Side-chain changes in a minibinder against a YdhG-like protein

A site that mixes aromatic and aliphatic side chains with lysine and arginine poses a chemical problem: a binder must cover nonpolar surface without stripping water from charged groups and leaving them unpaired. The strands and loops of the target, a YdhG-like domain-containing protein from Bacteroidota, form such a site.

Target sequence: MNYNKKITDYISKATDEQVALLEELRKLVHTSVENVKEELKWKMPVFNNGKDFAYLRFAKKHVTLGFYNIDRLSDPNNLLEGEGNTLRHVKINSLGENLKKQISQWLKEIT

Starting binder, 69 residues: SVFSEDEIELYKQIEMLKKELRRVKRRKSRSSSKRRKEDIDMLKELIKEFEDELEEIMEEEEEEEEEEQ

The two are predicted to dock like this:
Amino acid sequence: MNYNKKITDYISKATDEQVALLEELRKLVHTSVENVKEELKWKMPVFNNGKDFAYLRFAKKHVTLGFYNIDRLSDPNNLLEGEGNTLRHVKINSLGENLKKQISQWLKEIT
Amino acid sequence: SVFSEDEIELYKQIEMLKKELRRVKRRKSRSSSKRRKEDIDMLKELIKEFEDELEEIMEEEEEEEEEEQ
Repeated sequence: MNYNKKITDYISKATDEQVALLEELRKLVHTSVENVKEELKWKMPVFNNGKDFAYLRFAKKHVTLGFYNIDRLSDPNNLLEGEGNTLRHVKINSLGENLKKQISQWLKEIT
Repeated sequence: SVFSEDEIELYKQIEMLKKELRRVKRRKSRSSSKRRKEDIDMLKELIKEFEDELEEIMEEEEEEEEEEQ
């Protein structure tokens, strides 16, 4: 996995519970997509495989994983938020197996 | 009447993104107009996302104040 220290430093500023969640999502990105590079862009983690395809950030009450190139995203359970043409995101408090599978599928659909 | 730490942090993030949006719009690069447009689109949508979160926090605080009456 090609981890960037700037992203590790960003994640380290979250609460201990959120650090675990953020690192689990970070790992999921790298295991779902090939040739991932990490950038800190506009003070948040952005993932790139030749193009930017996802971003990750934390807030007080949740973590957010966002996706670019949203034309192909299937969302039967209405988990995705966003009203623009470019980005959708999901707010995450815990990462169970069903959500993990859904996120992996979304990551594969947009890459 | 006192801004919470969450509200202050969101305000700072929104202002930083707005500043960055202005900087990207003023960029005159012949080699990357597609990337410039993508950055503009992403910044606009991120600003909206953060503004919606701020509105949610403010609405929650108003509801709490009304219930305490």

All structures and binding effects described here are computed, and none has been measured. Each design is made from, and compared with, the best design so far, called the baseline. Target residues are labelled as such, and all others belong to the binder.

(1) L46M+F50W is predicted to bind worse than the starting baseline. In helix 2, M46 keeps the leucine's contacts with target W42, M44, Y55 and L87, while W50 touches target M44 as well as R57. Nearby, E49 trades its bonds to target Y55 and R57 for one to target H89. This rearrangement may be the cost, but neither change is isolated.

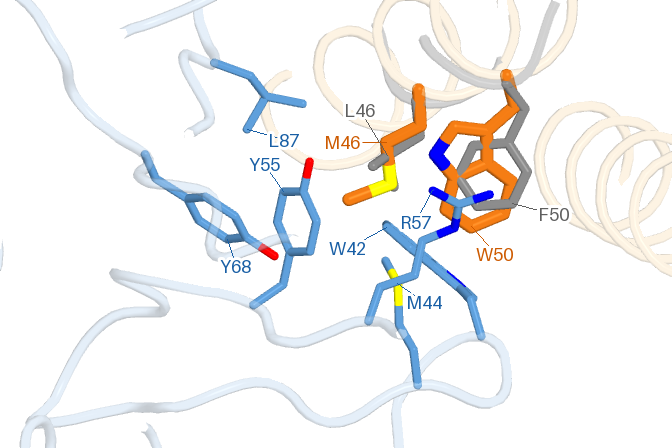
L46M+F50W near target W42, M44, Y55 and R57, with old side chains in gray, new ones in orange and target residues in blue. These views use one predicted model apiece and draw its polar contacts as dashes; the discussion ignores those that don't recur across predictions.

(2) The E45L+E49G variant is expected to bind far more weakly than the baseline. In helix 2, E45 hydrogen-bonds to the backbone of target N85, T86 and L87, and E49 bonds to target Y55 and R57. Leucine offers only nonpolar contact and glycine makes no lasting contact, so the loss plausibly reflects the removal of both polar networks.

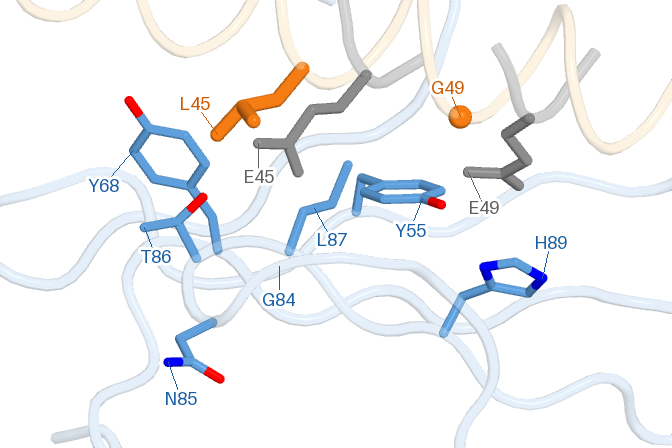
E45L+E49G with target Y55, N85, T86, L87 and H89.

(3) Once D6Y is introduced, the modelled interaction is about as strong as before, and the baseline stays. This helix 1 position gives up a salt bridge to target K60, while the tyrosine lies against target F58, A59 and K60 and hydrogen-bonds to target R57. Contacts lost by E20 and D39 may offset these additions.

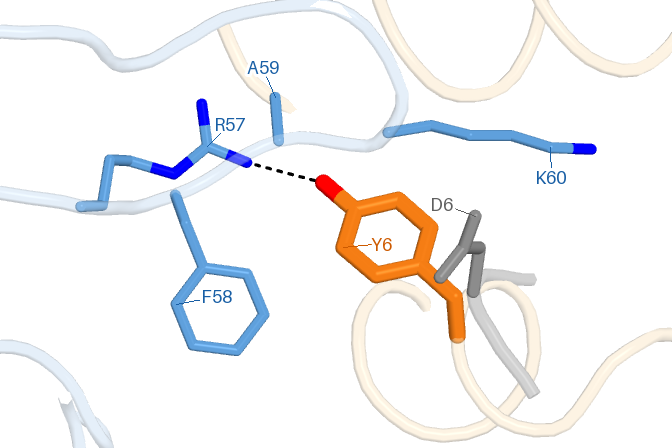
D6Y with target R57, F58, A59 and K60, the old binder laid onto the new pose.

(4) The predicted binding outcome for D6S+E49K is a loss. S6 no longer reaches target K60. K49 forfeits the hydrogen bond to target Y55 and puts a positive charge beside target R57, formerly its position's salt-bridge partner. Repulsion is a likely contributor, although either change could carry a cost.

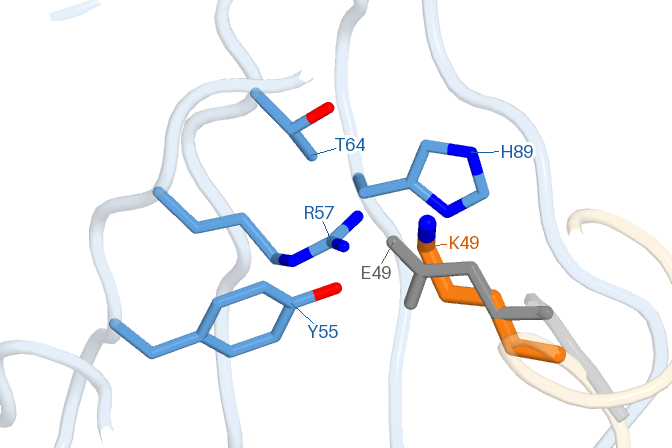
E49K with target Y55, R57 and H89.

(5) For R23K+E49L, the prediction is worse binding. Position 23, in helix 1, has no stable contact with the target as either arginine or lysine. L49 still rests on target H89 but cannot bond to target Y55 or R57, making it the likelier cause.

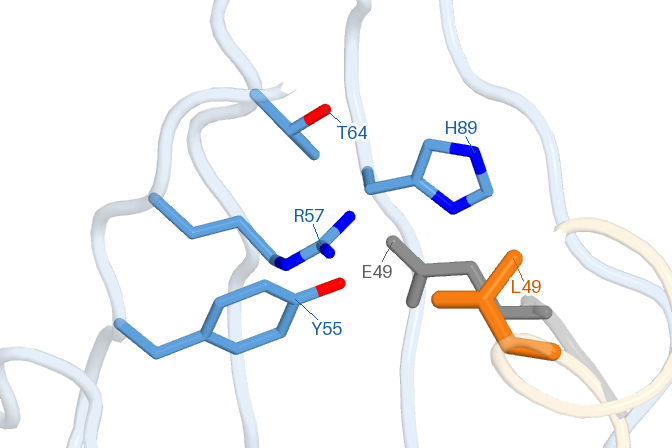
E49L with target Y55, R57 and H89.

(6) The M42F+E53S variant is expected to bind more weakly than the baseline. In helix 2, F42 retains the methionine's contacts with target W42, Y68 and L87 but loses target K41. S53 replaces a salt bridge to target R57 with a hydrogen bond. Either the rigid ring or the missing charge could be responsible.

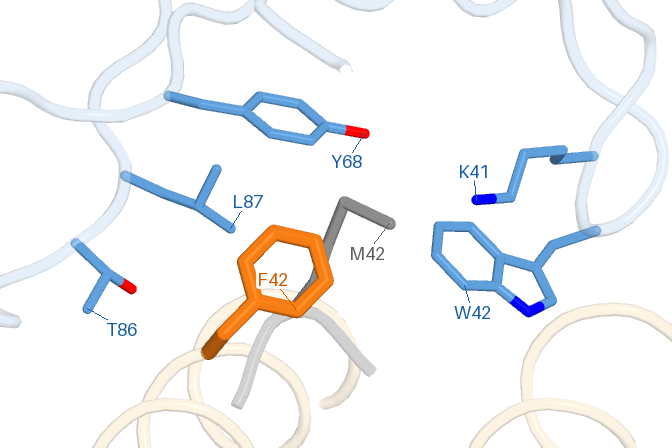
M42F with target K41, W42, Y68 and L87.

(7) Once E49L is introduced alone, the modelled interaction weakens. Leucine again keeps contact with target H89 and loses the bonds to target Y55 and R57. The change thus suffices for a loss without R23K, suggesting that this polar, basic patch prefers a carboxylate.

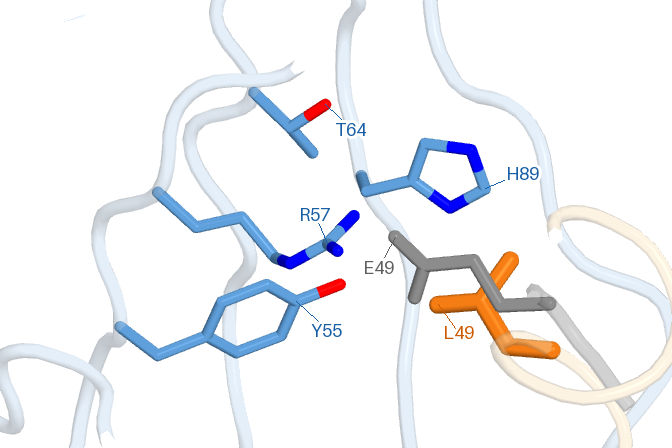
E49L beside target Y55, R57, T64 and H89.

(8) The computed binding outcome for E5F+K12E is a gain, and this design becomes the baseline. Neither helix 1 position previously holds a steady contact. F5 now meets target F58, and E12 forms a salt bridge with target K43, as does the neighbouring E9. Both aromatic packing and charge reversal beside a lysine are plausible benefits, and their shares are unresolved.

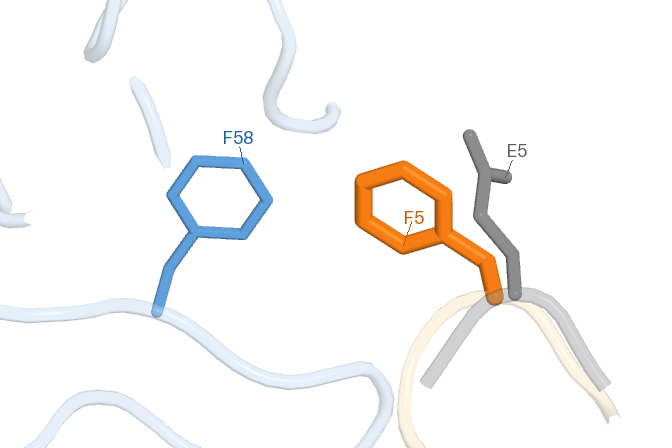
E5F with target F58, the old binder laid onto the new pose.

(9) For E12D+E38D, the prediction is no real difference, and neither change is kept. The shorter D12 preserves the salt bridge to target K43. Position 38, in helix 2, only grazes the target, at K51 before and T86 afterwards. Charge appears to matter more than reach at position 12.

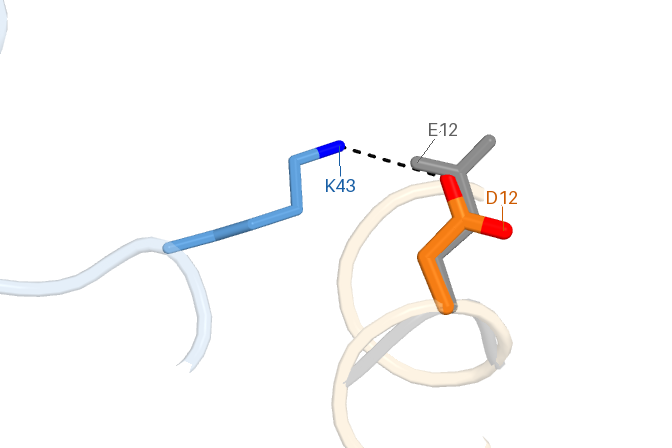
E12D with target K43.

(10) The E45T+E49D variant is expected to bind on par with the baseline, which stands. T45 touches target L87 but loses the glutamate's hydrogen bonds, while D41 picks up one to target T86. D49 hydrogen-bonds to target H89 in place of target Y55. These substitute bonds and the retained acid may explain the contrast with design 2.

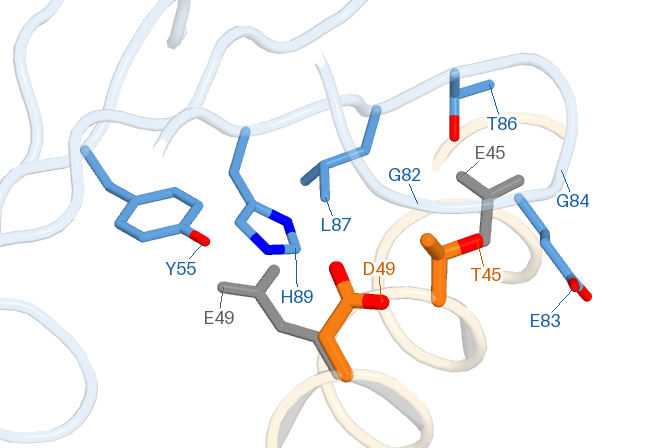
E45T+E49D with target Y55, T86, L87 and H89.

(11) Once D6Y is introduced alongside F5 and E12, the modelled interaction strengthens, giving a new baseline. Tyrosine loses the aspartate's hydrogen bond to the backbone of target K60 but extends its packing from target A59 and K60 to F58. E49 also regains its salt bridge with target R57. Because the same change is neutral in design 3, its benefit seems to depend on context, perhaps on F5 and Y6 sharing target F58.

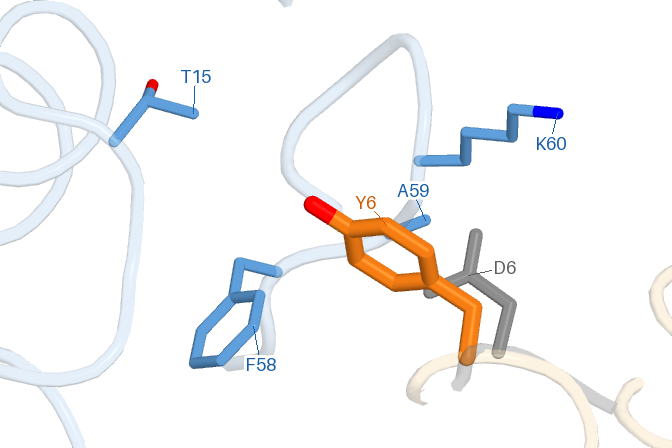
D6Y with target T15, F58, A59 and K60.

(12) The predicted binding outcome for F50M is neutral, and the change is not kept. Methionine stays against target R57 but loses the phenylalanine's contact with target M44, so an aromatic ring appears dispensable here.

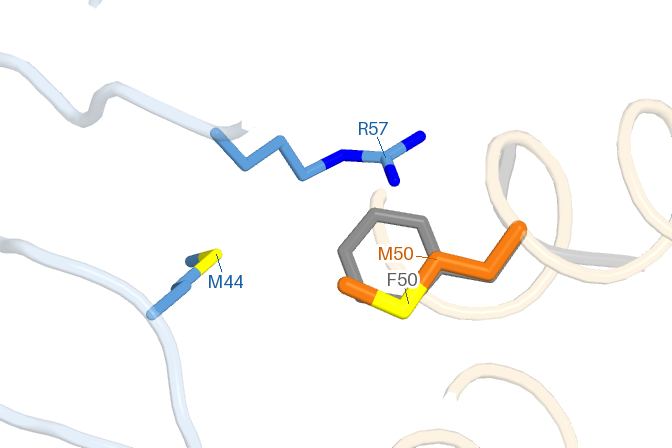
F50M with target M44 and R57.

(13) Q13N is predicted to bind worse. In helix 1, Q13 hydrogen-bonds to the backbone of target W42 and lies against target K43. Asparagine loses that bond and scarcely reaches the lysine, and the E9 salt bridge also disappears. The amide probably needs glutamine's extra methylene to span the gap.

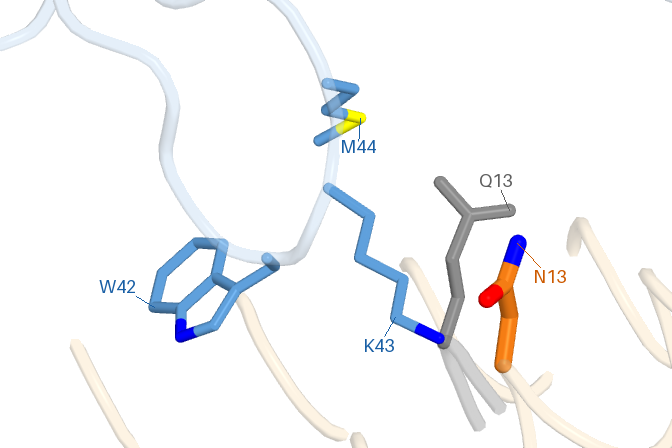
Q13N with target W42, K43 and M44.

(14) The S4A+Q13N variant is expected to bind more weakly than the baseline. Position 4, in a loop, has no persistent target contact in either form. N13 again misses the backbone of target W42, and F5 leaves target F58. Given design 13, the shortened amide is probably enough to explain the loss.

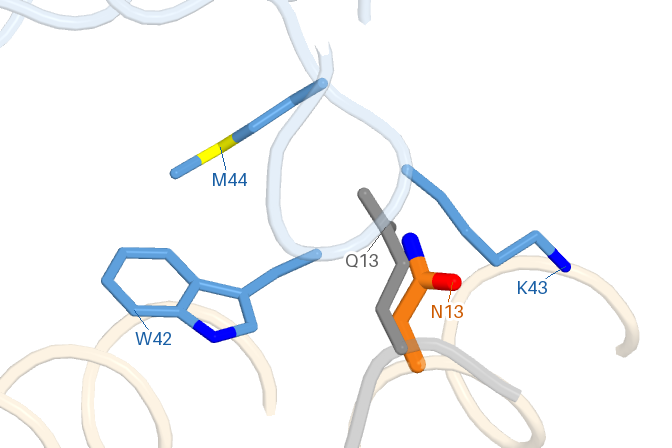
Q13N beside target W42, K43 and M44.

(15) Once E9M is introduced, the modelled binding strength is essentially unaltered, and E9 is retained. This helix 1 position exchanges a salt bridge to target K43 for packing against target F58. The trade may be even because E12 still pairs with that lysine.

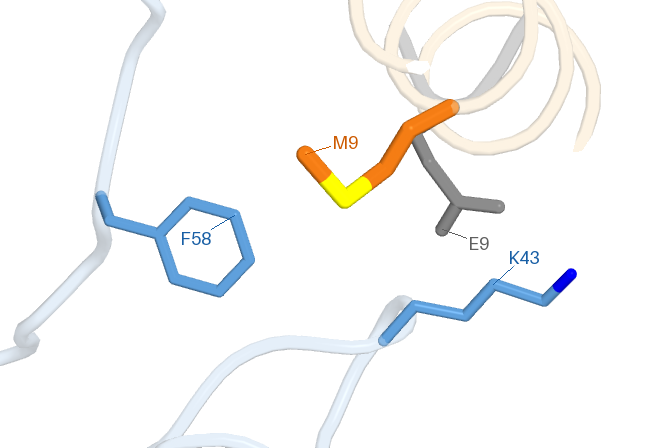
E9M with target K43 and F58.

(16) The computed binding outcome for M16F is a loss. Both side chains reach target W42 and K43 from helix 1, but with phenylalanine, Q13 loses its backbone hydrogen bond and E9 its salt bridge. The bulkier, stiffer ring may disturb these neighbours.

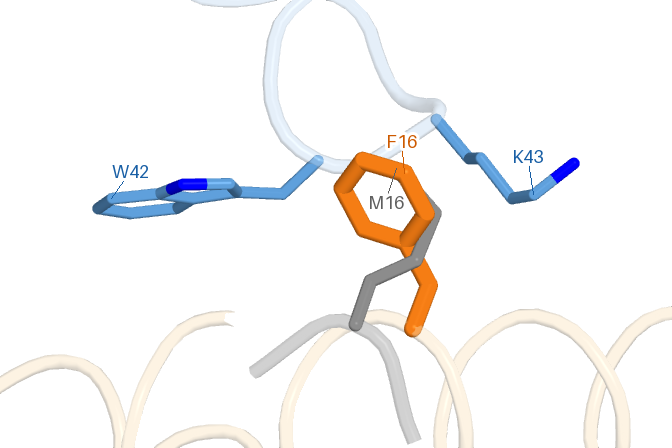
M16F with target W42 and K43.

(17) For E9M+L46Q, the prediction is no appreciable difference, so the baseline stays. M9 rests against target K43 without the former salt bridge. Q46 keeps target Y55 and L87, loses target W42 and M44, and gains a hydrogen bond to target Y68, which may repay the lost nonpolar contact.

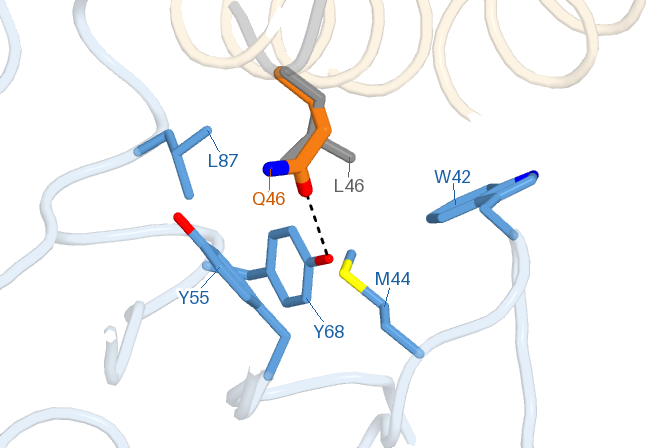
L46Q with target W42, M44, Y55, Y68 and L87.

(18) The E38Y variant is expected to bind on par with the baseline and is not adopted. Where glutamate only brushes target T86, tyrosine packs against target N69 and T86 and hydrogen-bonds to the former, while M42 loses its contact with the latter. The contacts do not clearly explain why these additions bring no gain.

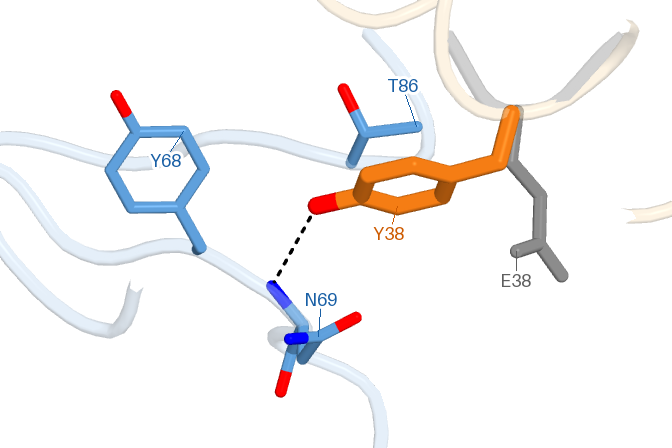
E38Y with target Y68, N69 and T86.

The best design overall is design 11, which carries E5F+D6Y+K12E. It is predicted to bind better than the starting binder, and its interface is modelled with confidence.

Final sequence: SVFSFYEIELYEQIEMLKKELRRVKRRKSRSSSKRRKEDIDMLKELIKEFEDELEEIMEEEEEEEEEEQ

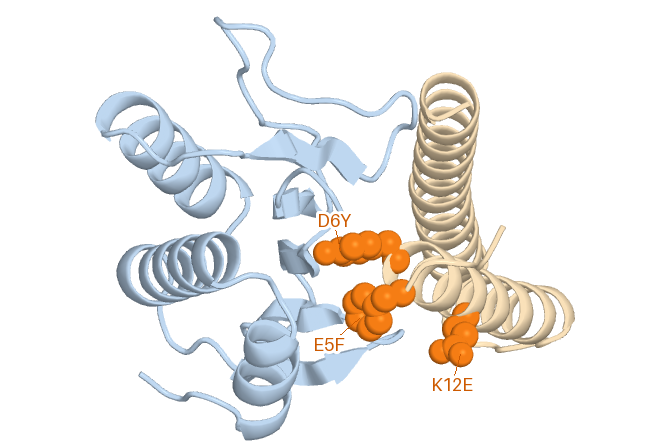
The final complex, with the target in pale blue, the binder in pale orange and side chains that differ from the start as orange spheres.

The predictions favor a binder that covers this target's nonpolar side chains and places acids beside its basic ones. On helix 1, they favor aromatic residues at positions 5 and 6 against target F58, together with an acid of either length at position 12 for target K43. Position 13 does better with glutamine, which reaches the backbone of target W42, and position 16 with flexible methionine.

On helix 2, M42, L43 and L46 cover target W42, E45 bonds to the target backbone from N85 to L87, and E49 and E53 pair with target R57. The clearest preference is for an acid at position 49, facing target Y55, R57 and H89. Threonine is tolerated at position 45 when paired with D49, and positions 9, 38, 46 and 50 accept some alternatives without benefit.

The predictions argue against removing the acid at position 49, shortening Q13 or placing phenylalanine at position 16. The pairs L46M+F50W and M42F+E53S are also disfavored, although their individual changes are not isolated.